Q: What is the starting design, and how does it sit on its target? The target is a peptidase M48 domain-containing protein from Pseudomonadota, possibly just one domain of it.

Target sequence: MKYLILIILLTLNLNAKAESVPEIADPKLNDVALAIYVEGEIVILYNPNFCNMLGPLVCKFFLAHEYGHINLGHVLTGTYSAQTDLEADCWAVKNAPLLHVQAAHQHFLKDGFMGNWPHGTGVKRAERMSYCSAF

Starting binder: MSKLDRYYDPFLAAYAEAERRNLPPDEAESLFRSVVEALIAADPDADAEDRDLLERIRPFMLEVYVRYFRRRQ

A model of the two together, with the target as the first chain:
Amino acid sequence: MKYLILIILLTLNLNAKAESVPEIADPKLNDVALAIYVEGEIVILYNPNFCNMLGPLVCKFFLAHEYGHINLGHVLTGTYSAQTDLEADCWAVKNAPLLHVQAAHQHFLKDGFMGNWPHGTGVKRAERMSYCSAF
Amino acid sequence: MSKLDRYYDPFLAAYAEAERRNLPPDEAESLFRSVVEALIAADPDADAEDRDLLERIRPFMLEVYVRYFRRRQ
Repeated sequence: MKYLILIILLTLNLNAKAESVPEIADPKLNDVALAIYVEGEIVILYNPNFCNMLGPLVCKFFLAHEYGHINLGHVLTGTYSAQTDLEADCWAVKNAPLLHVQAAHQHFLKDGFMGNWPHGTGVKRAERMSYCSAF
Repeated sequence: MSKLDRYYDPFLAAYAEAERRNLPPDEAESLFRSVVEALIAADPDADAEDRDLLERIRPFMLEVYVRYFRRRQ
């Protein structure tokens, strides 16, 4: 009994990740990823087809952008604008693994004028990634 | 392989070299500038748009290099 309880507690601790939320595949999502508040919980929806097309490194940067919204309080306050989107990109630049950041920057430069509101074009996103040190 | 990919790969290599040698920021900046000049010199058909593309990659590489260099100190 004592050793079974300890094993369960150890396995629960090993599976816990600070600051992570459930990431739920939604193939109908009209974006790569989106952080939302549902039933008292923050979750990230992601489109697995778009992530597969982008590749794992770039997809992980898009997820980090949503963690930026979560960590900066944008999800709970409902504040979405060009400014809060810039803040989330720069949060991702500062906090995501270097390889994800570099891959995302290359991706945005390659796509040039591709993009959607509120993210802006790839060229504009790549440019602001170069100036995130002011945050 | 696109021209962007051919331009980007030398910056990734230069970043890795700067990190391996633990170059201070001003030396890393010089290394990234030398990548721009080497790529332009190697391409007789390079034009102003090509240089502009290289000058979009260079400040980004320096920005992330300086941030991580300061964290290692």

A: The structures are predictions, and every effect on binding comes from a model's assessment of the interface, with nothing measured. This 73-residue minibinder meets a mostly helical patch through its first and third helices.

On binder helix 1, Leu4 lies against target Leu109 and Lys110, while Asp5 hydrogen-bonds to target Gln106 and forms a salt bridge with Lys110. Binder Tyr8, Leu12 and Tyr15 follow the same target helix toward Leu98. On helix 3, Phe60 nestles among target Val101, Gln102, His105, Met129 and Ser130. Binder Arg56, Glu63, Val64, Arg67, Tyr68 and Arg71 complete that face.

Q: What does the mutation R56I do?

A: Binder Arg56, on helix 3, rests against target Leu109. The candidate ranks worse than the start. Isoleucine keeps that contact and adds target Ala126 and Glu127, so touching more residues need not help. A positive side chain may suit the neighborhood of acidic Glu127 better.

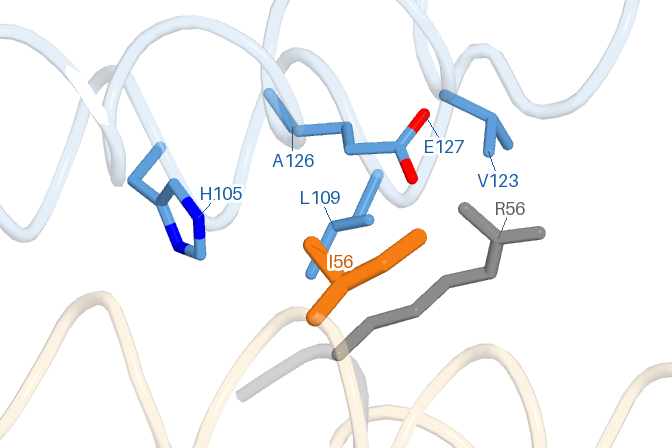
R56I near target Leu109, Ala126 and Glu127, with the old side chain gray, the new one orange and target residues blue. Only one of the repeated predictions is pictured each time, with dashes for its possible hydrogen bonds; some don't hold up in repeat predictions, and the text doesn't count them.

Q: What about reversing a charge with E63K?

A: Binder Glu63 lies against target Ser130 and Ser133, hydrogen-bonding to the latter's side chain and backbone. With lysine, the design ranks worse. It only grazes those serines, probably because an amine cannot take over a carboxylate's role in accepting hydrogen bonds.

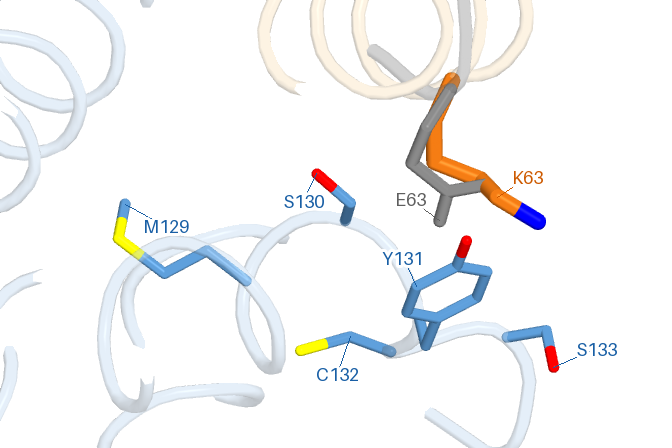
E63K beside target Ser130 and Ser133.

Q: And E63A at the same position?

A: This trims the same serine-bonded glutamate to a methyl group. The candidate ranks about level with the start, which remains the working design. Alanine only brushes target Ser130, suggesting that the hydrogen bonds are dispensable in this setting and that lysine carries a penalty of its own.

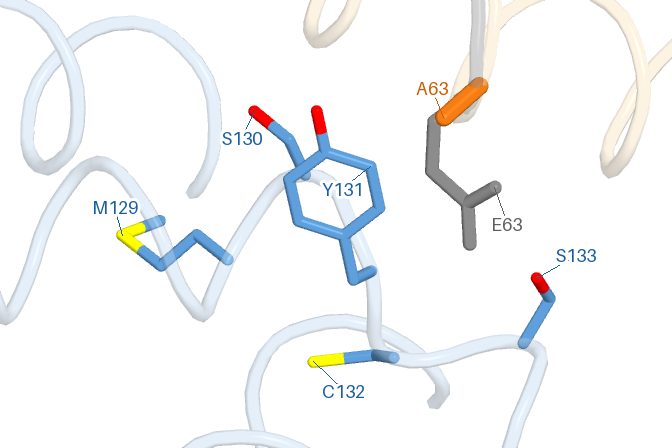
E63A with target Met129 through Ser133.

Q: How does M61R fare?

A: Binder Met61, on helix 3, makes only glancing contact with target Gln102. The candidate ranks far worse, and the model cannot place it reliably on the target. So faint a contact does not explain this, though a new charge might disturb the binder's own packing.

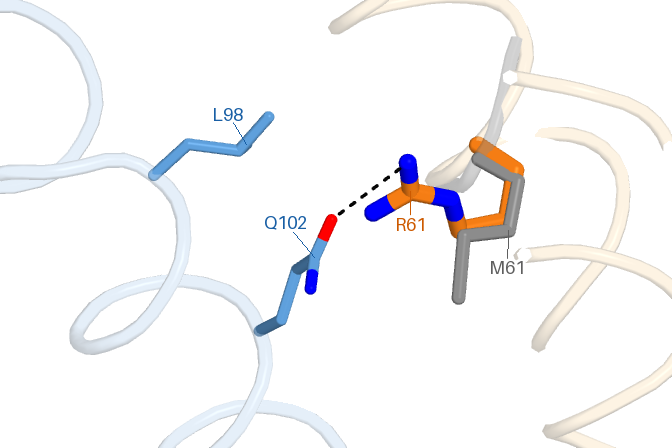
M61R near target Leu98 and Gln102.

Q: What happens with R67Q?

A: Binder Arg67, further along helix 3, leans on target Lys94. This candidate ranks better and becomes the working design. Glutamine sits lightly by target Val93, Lys94, Cys132 and Ser133, while binder Glu63 gains contact with target Tyr131 and a hydrogen bond to the Cys132 backbone. Removing a large positive group beside a lysine plausibly eases repulsion and crowding.

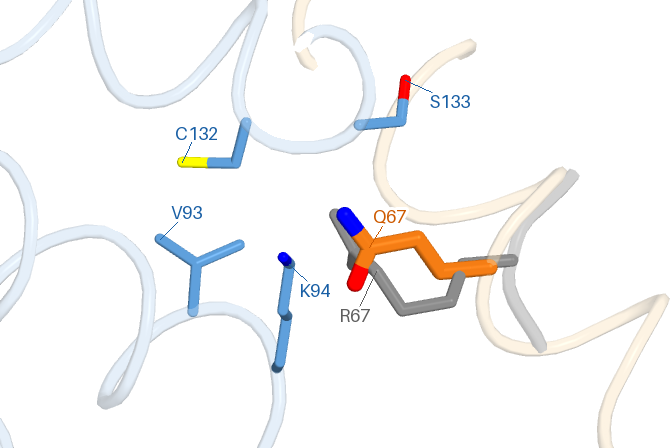
R67Q among target Val93, Lys94, Cys132 and Ser133.

Q: With Gln67 in place, what does R56I do?

A: Binder Arg56 still touches target Leu109. Replacing it now ranks far worse than the working design. Isoleucine meets target Leu109 and Glu127, and binder Leu53 and Ile57 also reach Leu109, but binder Glu63 loses target Tyr131. Extra nonpolar contact apparently cannot stand in for the arginine.

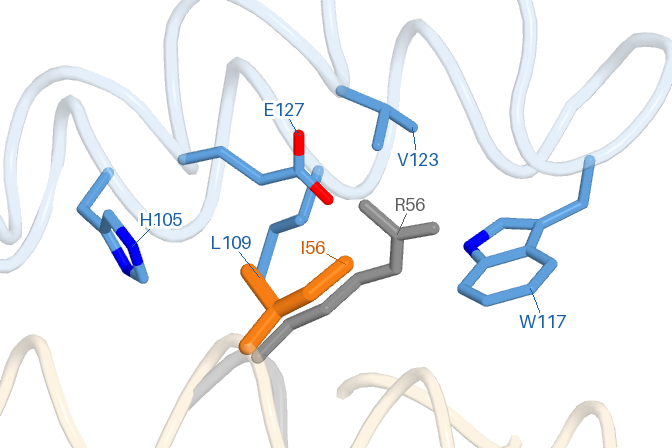
R56I with target Leu109, Trp117, Val123 and Glu127.

Q: What about an aromatic ring, with E63Y?

A: Binder Glu63 now contacts target Ser130, Tyr131 and Ser133, with hydrogen bonds to Cys132 and Ser133. The tyrosine candidate ranks worse. Its ring lies against target Val93, Ser130, Cys132 and Ser133 without those bonds, which suggests that bulk is a poor match for these polar groups.

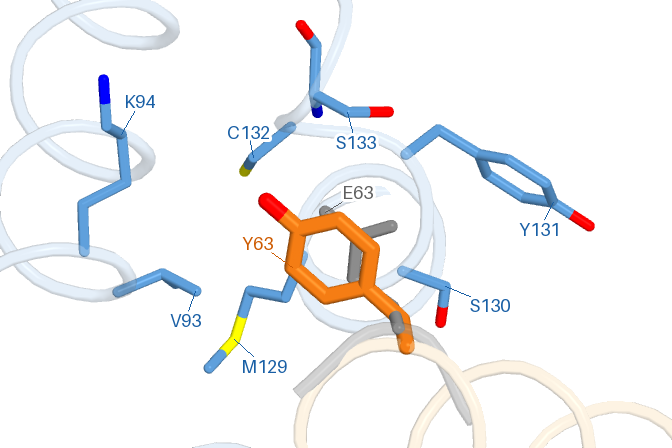
E63Y beside target Val93, Ser130, Cys132 and Ser133.

Q: Over on helix 1, how does L12N do?

A: Binder Leu12 sits against target Gln102. The mutation ranks far worse. Asparagine hardly reaches Gln102, and binder Tyr8 trades its hydrogen bond to that residue's backbone for simple contact. Binder Phe60 and Glu63 lose target Met129 and Ser130, respectively. Leucine's nonpolar bulk may help seat both helices.

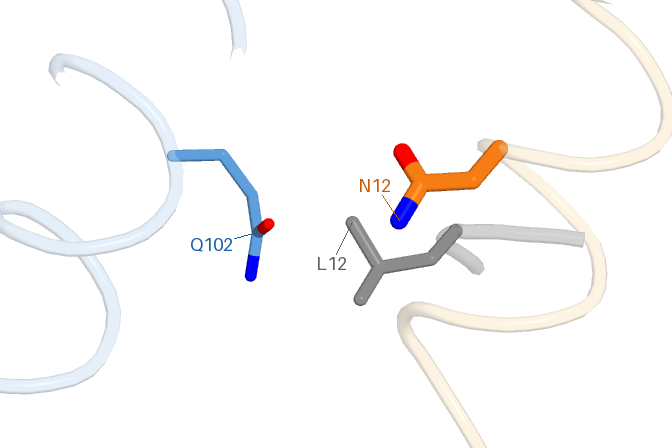
L12N next to target Gln102.

Q: What does Q67F change?

A: Binder Gln67 only skims target Val93, Lys94, Cys132 and Ser133. Phenylalanine ranks worse, so glutamine stays. The ring presses against target Lys94, while binder Glu63 loses its packing with target Ser133 and binder Val64 leaves target Leu98. Together with the arginine result, this suggests that a smaller, neutral polar residue fits here.

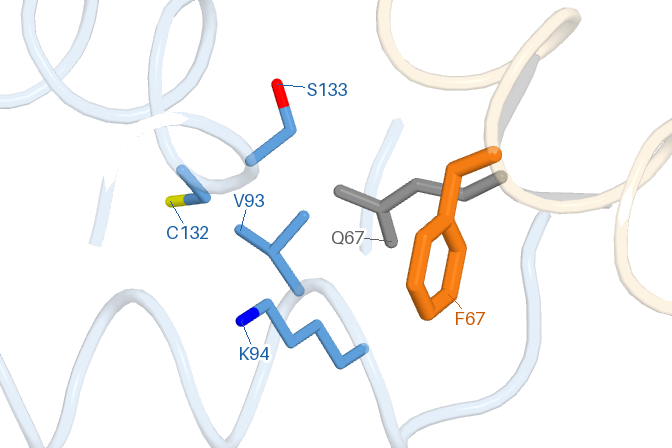
Q67F among target Val93, Lys94, Cys132 and Ser133.

Q: And its neighbor, with Y68R?

A: Binder Tyr68 lies against target Leu98 and hydrogen-bonds to the backbone of Ala96 and Leu98. The candidate ranks better, making R67Q/Y68R the working design. Arginine bonds to the backbone of target Val93 and Ala96, likely because its long reach and hydrogen-bond donors suit the carbonyls exposed where a helix gives way to a loop. Binder Tyr8 also shifts its backbone bond from target Gln102 to Gln106, so the benefit may not be wholly local.

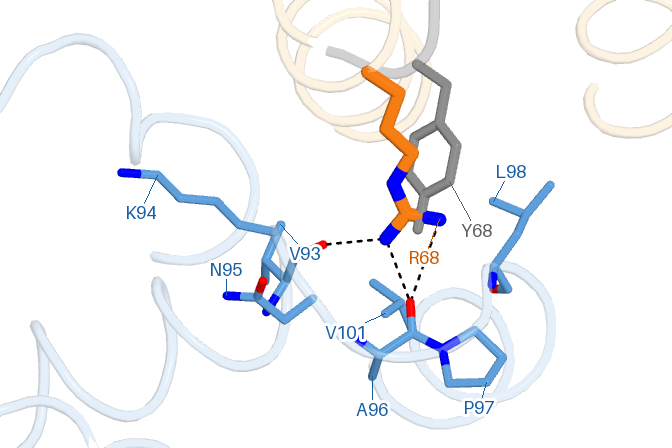
Y68R near target Val93, Ala96 and Leu98.

Q: What if E63D shortens the acidic side chain?

A: Binder Glu63 touches target Ser130, Cys132 and Ser133 and hydrogen-bonds to Cys132 and Ser133. The ranking is essentially unchanged, and glutamate is kept. Aspartate preserves those bonds, although binder Phe60 loses its backbone bond to target Ser130. Either length seems able to position the carboxylate.

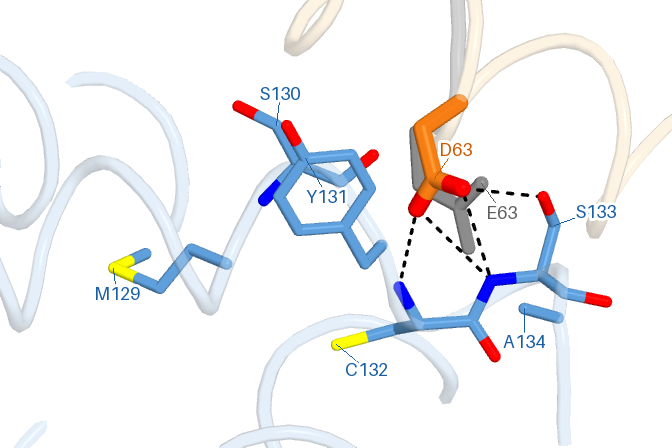
E63D with target Ser130, Tyr131, Cys132 and Ser133.

Q: How does R56I behave alongside R67Q/Y68R?

A: Here binder Arg56 has a salt bridge with target Glu127 as well as its Leu109 contact. Once again isoleucine ranks worse. It retains only Leu109. The lost charge pairing is a reasonable explanation, though the earlier designs favor arginine even without a modelled salt bridge, perhaps through longer-range attraction.

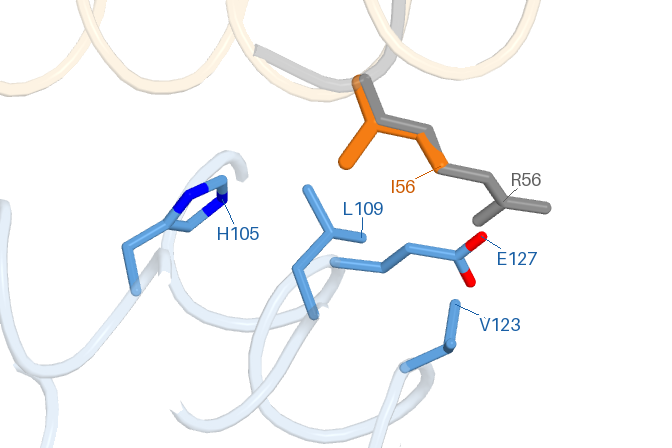
R56I near target His105, Leu109, Val123 and Glu127.

Q: What comes of Y15V?

A: Binder Tyr15, on helix 1, covers target Leu98. Valine leaves the design ranking worse. It scarcely reaches Leu98, while binder Arg56 loses target Leu109 and binder Arg68 loses its bond to target Val93. A short, branched side chain probably cannot span the gap that the ring fills.

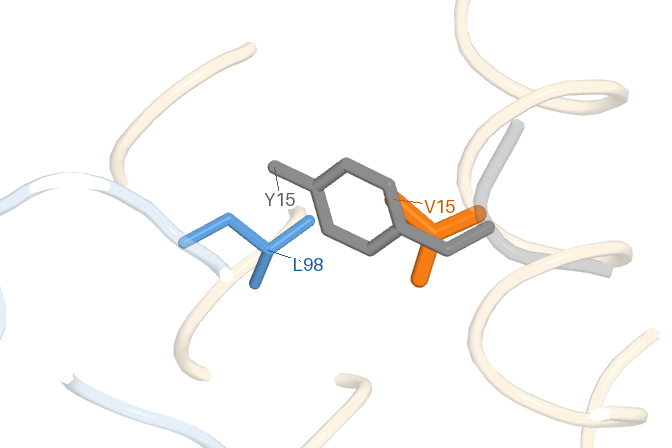
Y15V opposite target Leu98.

Q: What does E63A do in the present working design?

A: It removes the binder glutamate that touches target Ser130 and bonds to Cys132 and Ser133. This time the candidate ranks worse. Alanine keeps only Ser130, and binder Gln67 moves from target Lys94 toward Cys132 and Ser133. The carboxylate seems to matter more with its neighbors changed, so a mutation that is neutral in one design can be costly in another.

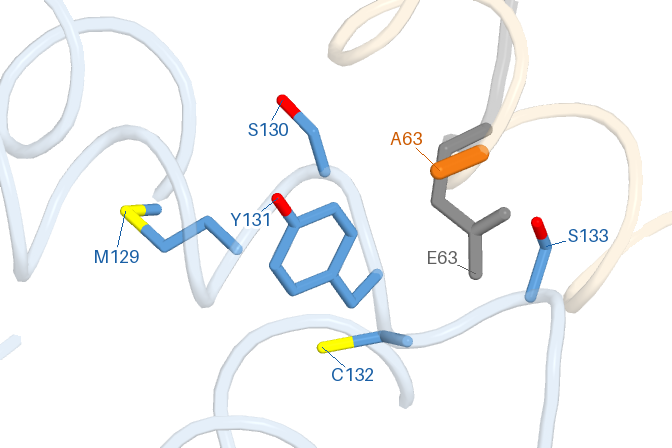
E63A beside target Ser130, Cys132 and Ser133.

Q: How about L12A?

A: Binder Leu12 now fits against target Leu98, Leu99 and Gln102. The alanine version ranks worse. Only a faint touch on Gln102 remains, and binder Tyr8 loses its packing against target His105. Since asparagine also falls short, the position appears to need both size and nonpolar character.

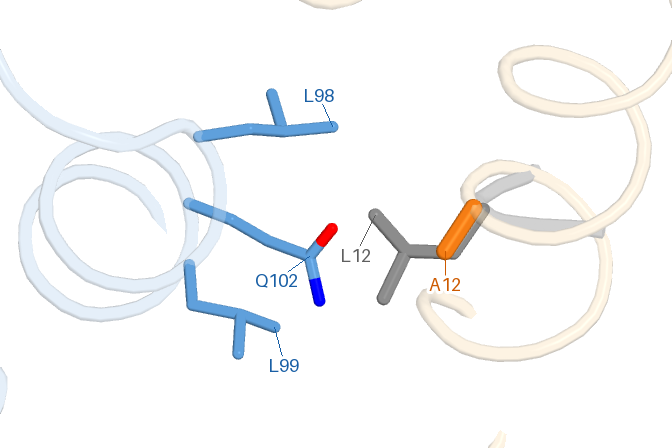
L12A facing target Leu98, Leu99 and Gln102.

Q: What is the effect of R68M?

A: Binder Arg68 hydrogen-bonds to the backbone of target Val93 and Ala96. Methionine ranks far worse, with no trustworthy arrangement of the complex from which to read contacts. It lacks the side-chain donors that both tyrosine and arginine offer, which may be why.

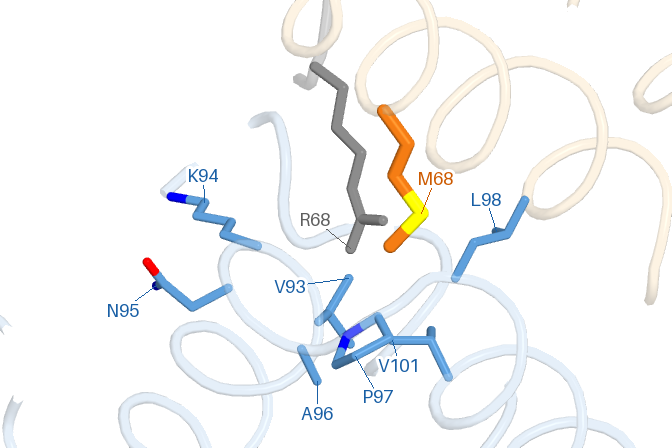
R68M near target Val93, Ala96 and Leu98.

Q: And exchanging one ring for another, with Y8H?

A: Binder Tyr8 lies along target Gln102, His105 and Gln106, hydrogen-bonding to His105 and the Gln106 backbone. This candidate ranks far worse. Histidine still touches Gln102 and Gln106 but loses His105 and the hydrogen bonds. The smaller ring presumably cannot reach where the tyrosine hydroxyl does.

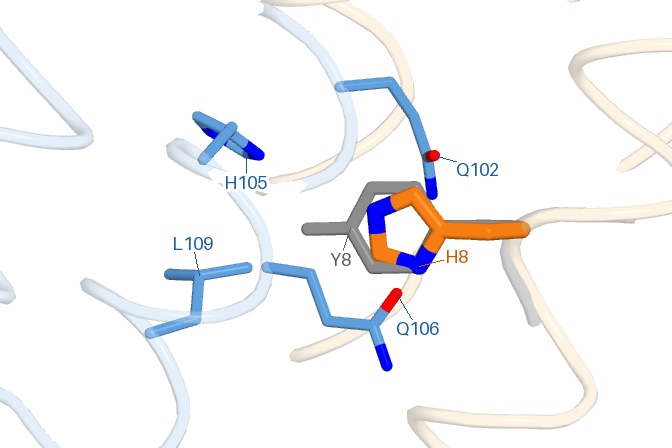
Y8H with target Gln102, His105, Gln106 and Leu109.

Q: Which design comes out best overall?

A: The one carrying R67Q/Y68R. It ranks far better than the start, and its interface is predicted with confidence.

Final binder: MSKLDRYYDPFLAAYAEAERRNLPPDEAESLFRSVVEALIAADPDADAEDRDLLERIRPFMLEVYVQRFRRRQ

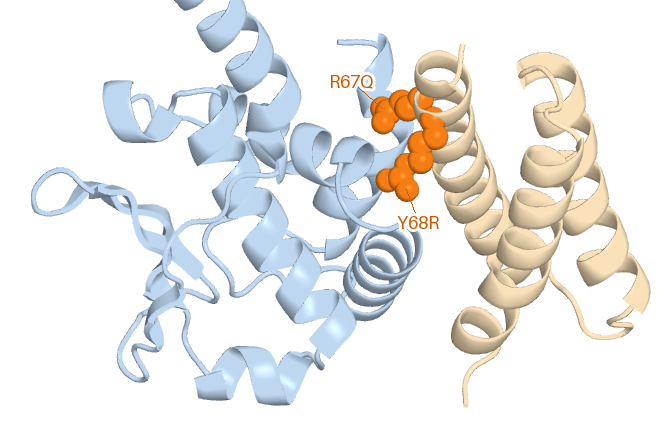
The final complex, with the target pale blue, the binder pale orange and the R67Q/Y68R side chains as orange spheres.

Q: So what does this target want from a binder?

A: On binder helix 1, the predictions favor Tyr8 for hydrogen bonds to target His105 and Gln106, a sizeable nonpolar residue like Leu12 by target Leu98 and Leu99, and a ring with the reach of Tyr15 over target Leu98.

On helix 3, they favor positive Arg56 near target Glu127, glutamate or aspartate at 63 for target Cys132 and Ser133, neutral Gln67 beside target Lys94, and a long donor, Arg68, for the backbone of target Val93 and Ala96. Binder Phe60 is central to the modelled interface, with Leu4, Asp5 and Arg71 at the edges, but no candidate tests these.

The predictions argue against shrinking binder positions 8, 12 or 15, and against isoleucine at 56, arginine at 61, giving up the acid at 63, a bulky residue at 67, or a side chain at 68 that cannot donate hydrogen bonds.